The target was a DUF3572 family protein from Rhodospirillales, modelled with this sequence: MPPKIPKLGREGAETLALHAVSVIVADDELLTQFMSFTGSGADELRTRITDPDFLGAVLDFVLESDITVEKVAQAAGVALETILIARSQLPGMQVDWTP

The starting design was an 82-residue minibinder: MSEEEVEKEKIEDAKEVKLMEKYVGPELAHGFALAFILRRNVRRMAEETSDPVKKEVLLILFKIFSEIIARYRKLLEEAKAQ

Structure prediction before any mutation:
Amino acid sequence: MPPKIPKLGREGAETLALHAVSVIVADDELLTQFMSFTGSGADELRTRITDPDFLGAVLDFVLESDITVEKVAQAAGVALETILIARSQLPGMQVDWTP
Amino acid sequence: MSEEEVEKEKIEDAKEVKLMEKYVGPELAHGFALAFILRRNVRRMAEETSDPVKKEVLLILFKIFSEIIARYRKLLEEAKAQ
Repeated sequence: MPPKIPKLGREGAETLALHAVSVIVADDELLTQFMSFTGSGADELRTRITDPDFLGAVLDFVLESDITVEKVAQAAGVALETILIARSQLPGMQVDWTP
Repeated sequence: MSEEEVEKEKIEDAKEVKLMEKYVGPELAHGFALAFILRRNVRRMAEETSDPVKKEVLLILFKIFSEIIARYRKLLEEAKAQ
């Protein structure tokens, strides 16, 4: 029994979300879709990439498409469930906010 | 970066990952290995692209992955000290 769960608090979730960003950036179509999904341009990506709320939005984008979530999970070598767990560790699941 | 430098980097990264597996466990070692792989890929992509927007984002990712690797190294050093 491997009782030491990876640190899936903020750091582990941030790592997976940043990995997802690299997968998105490497694929021009995903990048375009992501910018549309978040209403973000390149400037927001530069300034917000370390913002936990933004990283939560990255995983929300990934989780919207089975193809995208599978691509991210395969590239990271993790189970799909791990990406859901990572999302739960980032803000925006807890905060009900007005846009 | 030359092929020789990349191959030496991969060898050194793998040594640290094996130490992480030994002192901490396979799950954190897996995350550590991914951070090295992703940083190397992002550097390569940044070197190859002529798109200034992509390049800027990739360089930001490179820096952040470097910070993540530093945090993994801190965990390894703490585990080795116990």

The site lay mainly on the target helix running through E11, T15, L18, H19, V21, S22, V25 and A26, together with a neighbouring patch of L45, R46, I49 and T50. Binder helix 3 laid hydrophobic side chains along this surface, while its K54, E56 and R71 formed salt bridges with target D28, R46 and E11, respectively. Binder helix 2 contributed L38 and M45. All structures and changes in binding were computed, and none was checked by experiment. Each variant was built on, and compared with, the best design so far, called the working design.

## Variant 1: L58Y/R71I

The L58Y/R71I pair was predicted to weaken binding. On binder helix 3, L58 had rested against target V25, and R71 had formed a salt bridge with target E11. The variant could not be placed reliably on the target, so its new contacts were unknown and neither mutation could be singled out.

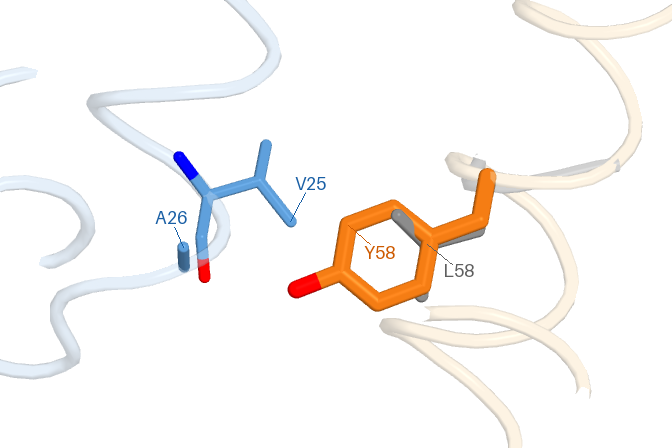
L58Y beside target V25 and A26, with the old side chain in gray, the new one in orange and target residues in blue. The close-ups each come from a single predicted structure, whose polar contacts are dashed; only those that persist from model to model count as bonds in the text.

## Variant 2: H30W/L61Y

H30W/L61Y underperformed in silico. Binder H30, on helix 2, had only grazed target V78, whereas L61, on helix 3, had sat among target V21, S22 and I49. No dependable binding mode emerged. A larger ring with a polar hydroxyl may have fitted poorly at position 61, although this pair alone could not establish that.

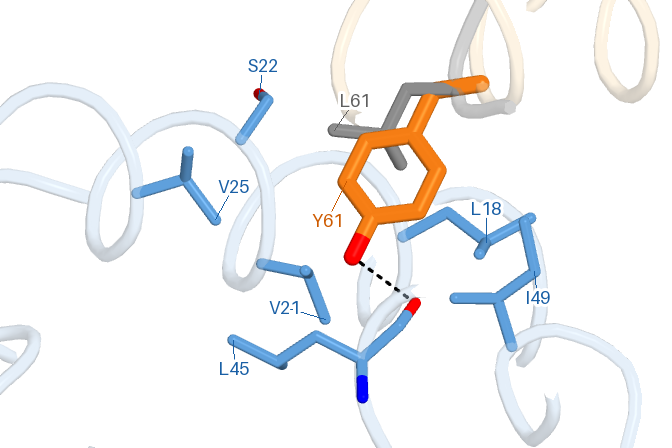
L61Y among target L18, V21, S22 and I49.

## Variant 3: F65Y

F65Y left predicted binding about the same and was not kept. The helix 3 phenylalanine had contacted target L18. Tyrosine retained that contact, reached target T15 and hydrogen-bonded to the backbone of target H19. The cost of taking its hydroxyl out of water may have cancelled the benefit.

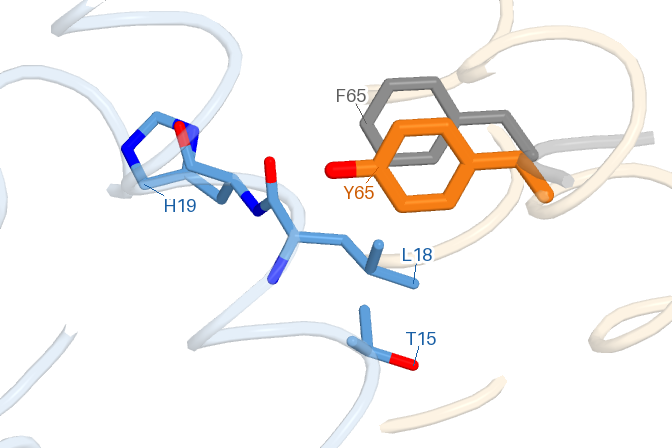
F65Y with target T15, L18 and H19.

## Variant 4: G31N/L58F

G31N/L58F was predicted to strengthen binding greatly and became the working design. Where binder L58 had met only target V25, phenylalanine covered S22, V25 and A26. On helix 2, N31 lightly touched target L8 and G12, where glycine had made no lasting contact, while binder R71 lost its packing against target E11. The broad, nonpolar ring offered a plausible explanation, but the two mutations were not tested separately.

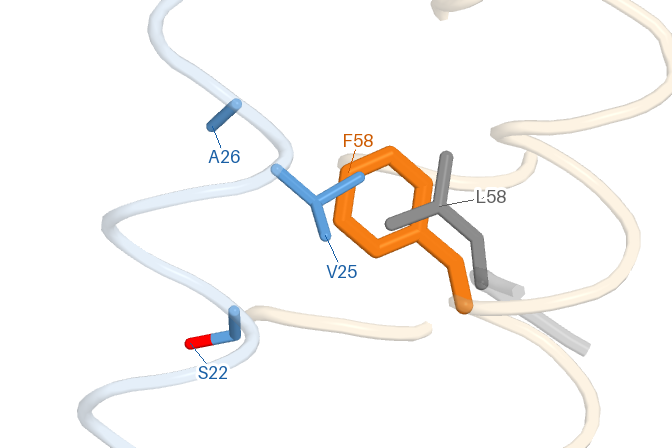
L58F with target S22, V25 and A26.

## Variant 5: V57I

V57I outperformed the working design in silico and was carried forward. Valine at this helix 3 position had only skimmed target V21, V25, L45 and I49, whereas isoleucine packed against V25 and L45. Its extra carbon probably filled a small hydrophobic gap while preserving the branched shape.

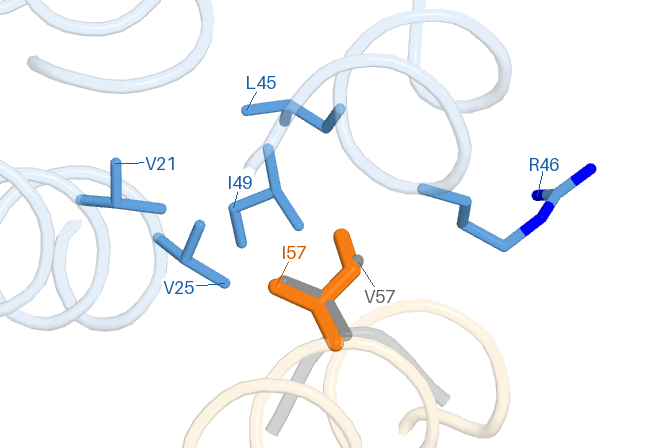
V57I among target V21, V25, L45 and I49.

## Variant 6: L61K/I64G

The L61K/I64G variant was expected to be a much weaker binder. In the middle of helix 3, L61 had engaged target L18, S22 and I49, and I64 had engaged target L18 and T50. The new complex was too uncertain to interpret. Burying a charge, removing a hydrophobic side chain and loosening the helix with glycine could each have contributed.

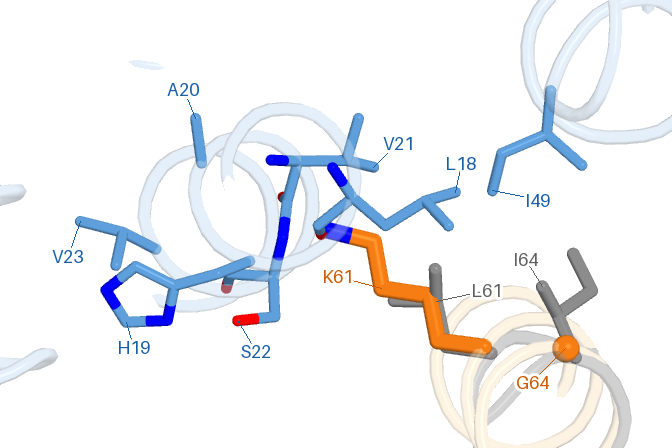
L61K/I64G laid onto the earlier design's pose, near target L18, V21, S22 and I49.

## Variant 7: R71H

R71H made no appreciable difference in silico, and arginine was retained. Its salt bridge from the far end of helix 3 to target E11 gave way to a faint contact from the shorter, mostly neutral histidine. This peripheral charge pair apparently added little, perhaps because water competed for both partners.

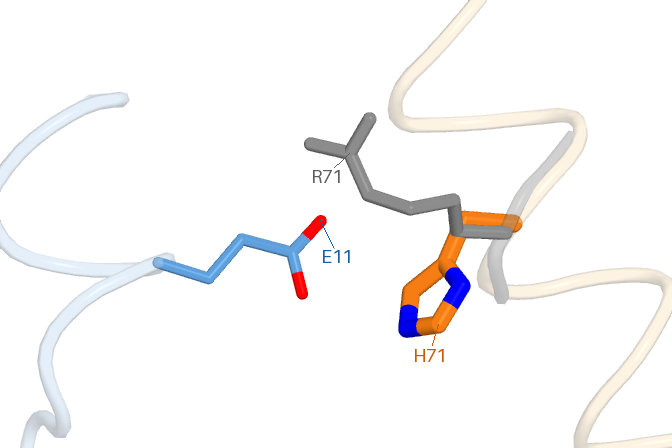
R71H opposite target E11.

## Variant 8: H30W

On its own, H30W was expected neither to help nor to hurt, and it was set aside. Histidine had no persistent contact in the working design, while tryptophan lay against target P6, L8 and V78, and binder Y72 gained a hydrogen bond to target E11. The added contacts did not explain the flat result. Tolerance of tryptophan here did point to L61Y as the likelier liability in variant 2.

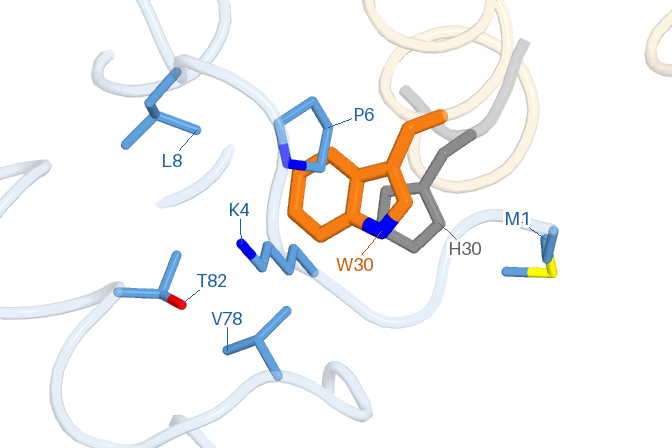
H30W near target P6, L8 and V78.

## Variant 9: K54F

K54F was predicted to destabilize the complex severely. Near the start of binder helix 3, lysine had packed against target V25, hydrogen-bonded to its backbone and formed a salt bridge with target D28. Phenylalanine could supply neither polar interaction, and no reliable arrangement was found for the variant. A nonpolar ring may have been ill suited to this polar edge.

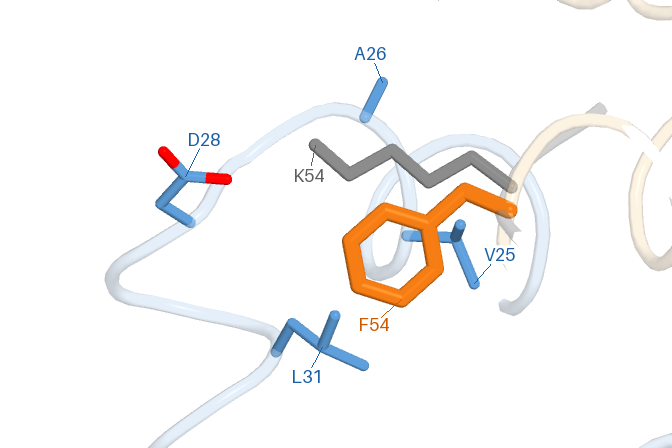
K54F beside target V25, A26, D28 and L31.

## Variant 10: K54I

K54I underperformed by a wide margin in silico, so lysine stayed. Isoleucine preserved the packing against target V25 but lost both the backbone hydrogen bond and the salt bridge to target D28. Together with K54F, this suggested that hydrophobic contact was a poor substitute for a polar side chain here.

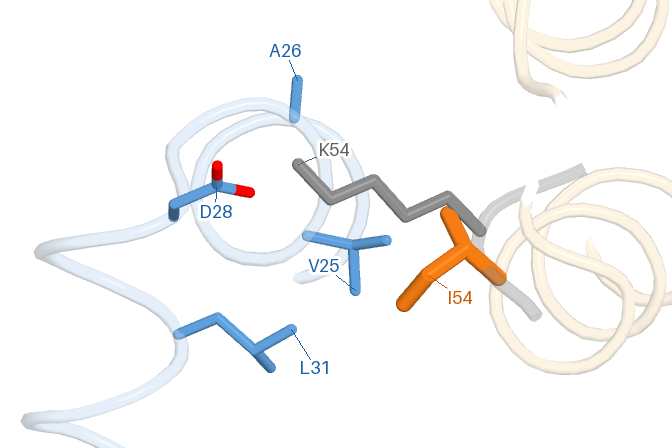
K54I beside target V25, A26, D28 and L31.

## Variant 11: L38G/I60L

L38G/I60L was predicted to stabilize the complex greatly and became the working design. On helix 2, L38 had leaned on target H19. With glycine there, the binder backbone at G38 and L34 hydrogen-bonded to that histidine, binder I37 packed against it, and binder N31 settled against target G12. On helix 3, L60 kept the contact with target R46 and added I49, although binder I64 lost target L18.

Removing a side chain may have let helix 2 approach the target more closely, outweighing glycine's usual cost to a helix. The share owed to each mutation remained unresolved.

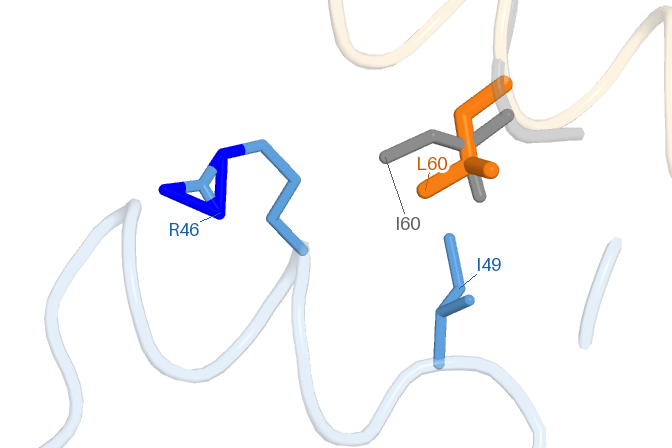
I60L with target R46 and I49.

## Variant 12: H30F/I68K

Predicted binding held steady with H30F/I68K, which was not adopted. Binder position 30 traded target P2, P3 and P6 for L8 and V78. On helix 3, I68 had only brushed target T15 and L18, whereas lysine formed a salt bridge with target E11 and a hydrogen bond with T15. Binder L34 and Y72 gained packing, but N31 lost its hold on target L8 and G12, so gains and losses may have balanced.

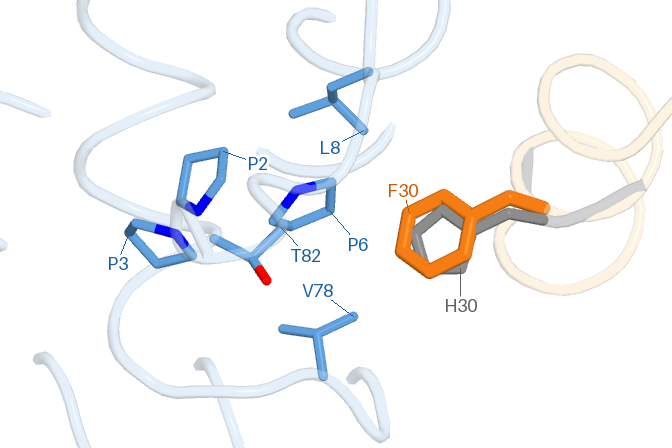
H30F among target P2, P3, P6, L8 and V78.

## Variant 13: P26L/I37V

P26L/I37V performed on a par with the working design in silico and was dropped. Both mutations lay on helix 2, where neither proline nor leucine at position 26 engaged the target consistently. Valine at 37 met target H19 and A76 just as isoleucine had, suggesting that the extra carbon was dispensable.

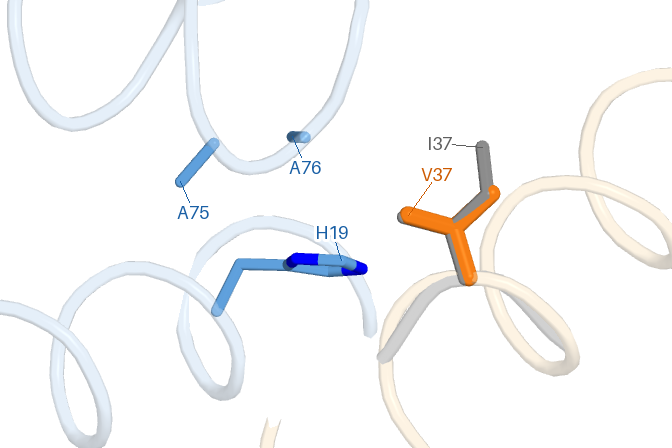
I37V with target H19, A75 and A76.

## Variant 14: H30L/N31T

The H30L/N31T variant was expected to bind about as well as the working design, which stood. Leucine contacted target L8 in place of the prolines near the target's N terminus. Threonine gave up asparagine's hydrogen bond to the target L8 backbone but packed against E11 and G12. New contacts from binder E27 to the target G9 backbone, and from binder L34 to target H19, may have compensated.

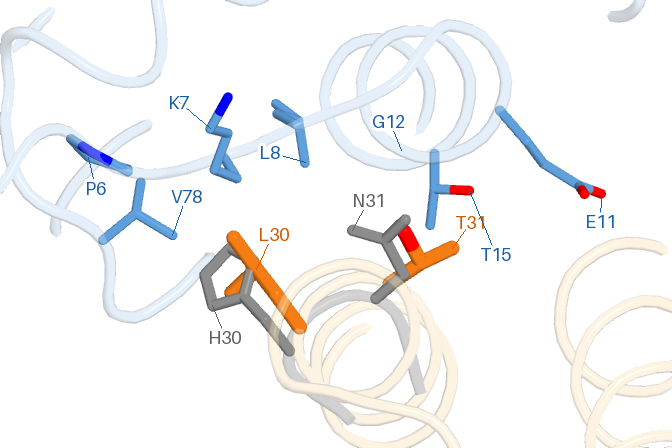
H30L/N31T near target P6, L8, E11 and G12.

## Variant 15: E27F/K54E

E27F/K54E had little net effect on predicted binding and was not retained. On helix 2, F27 kept the contact with target K7 and added L8, while binder N31 lost target G12. Binder E54 still packed against target V25, but lacked the backbone hydrogen bond and brought a like charge close to target D28.

The contacts did not explain why this reversal was tolerated. Position 54 may have needed polarity more than positive charge, or F27 or the earlier L38G/I60L pair may have cushioned a loss.

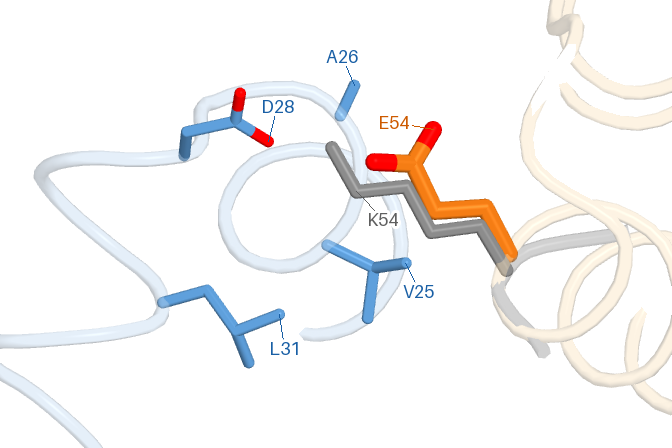
K54E beside target V25, A26, D28 and L31.

## Variant 16: E27A

E27A was essentially neutral in silico, and glutamate remained. It had lain against target K7 without forming a salt bridge, and alanine made only a glancing contact with target P6. This end of helix 2 seemed to depend little on a long side chain.

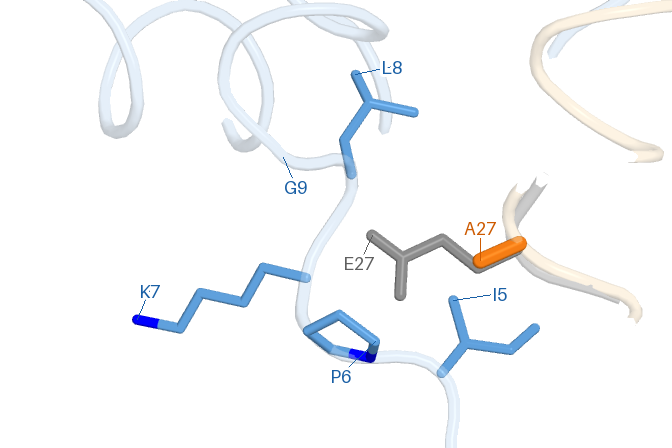
E27A near target P6, K7 and L8.

## Variant 17: Y72H

Y72H was predicted to leave the complex about as stable as before and was not taken forward. The helix 3 tyrosine had hydrogen-bonded to target E11, which histidine scarcely reached, and binder N31 also lost its bond to the target L8 backbone. Neither hydrogen bond appeared essential, possibly because water could replace them at the rim.

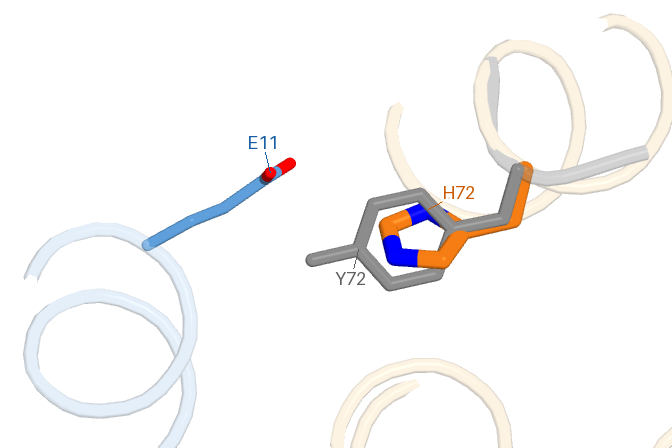
Y72H opposite target E11.

## Variant 18: L60G/Y72F

L60G/Y72F roughly matched the working design in silico without replacing it. Glycine gave up the packing against target R46 and I49, and phenylalanine rested on target E11 without a hydrogen bond. Binder L61 gained target V21 and binder I64 gained target I49, so neighbours on helix 3 may have made up for the missing leucine.

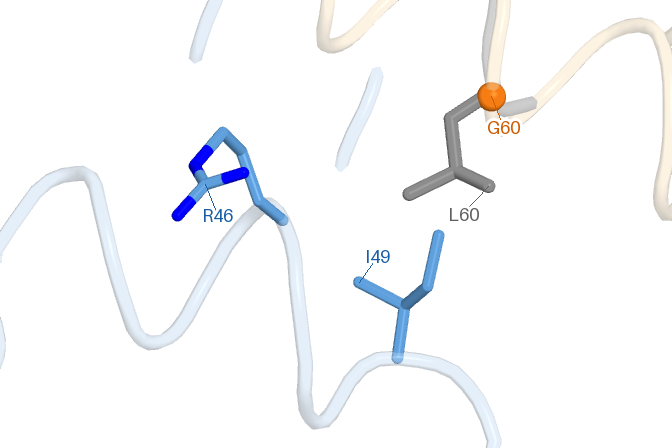
L60G with target R46 and I49.

## The final design and the target's preferences

The best design overall was variant 11, which carried G31N/L38G/V57I/L58F/I60L and was expected to be a far stronger binder than the start. Its interface was modelled with confidence, and its sequence was: MSEEEVEKEKIEDAKEVKLMEKYVGPELAHNFALAFIGRRNVRRMAEETSDPVKKEIFLLLFKIFSEIIARYRKLLEEAKAQ

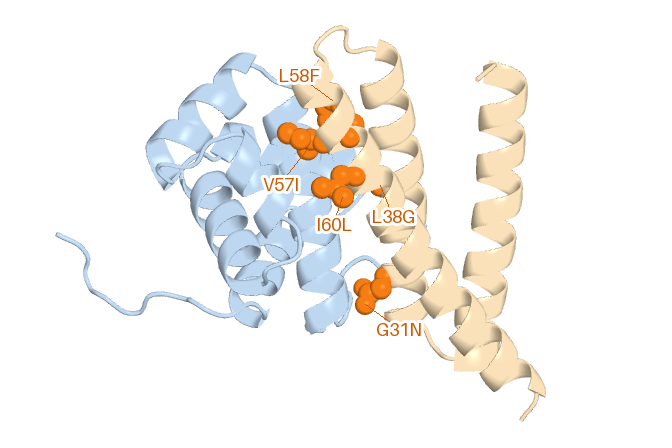
The whole final complex, with the target in pale blue, the binder in pale orange and side chains that differ from the start as orange spheres.

The predictions favored a hydrophobic core on binder helix 3, with isoleucine at 57 against target V25, phenylalanine at 58 across target S22, V25 and A26, and leucine at 61 between target L18, S22 and I49. Binder I64 and an aromatic ring at 65 continued this surface. On helix 2, they favored glycine at 38, with the binder backbone meeting target H19. Only V57I showed its benefit alone, since F58 arrived with N31, and G38 with L60.

Binder positions 26, 27, 30, 31, 37, 60, 68, 71 and 72 each accepted a substitution with little net change, and extra contacts at the rim did not by themselves improve predicted binding. Position 54 was best kept polar, with lysine the best-supported choice beside target D28. The predictions argued against hydrophobic residues there and, on the less certain evidence of paired mutations, against tyrosine or lysine at 61, glycine at 64 and the L58Y/R71I combination.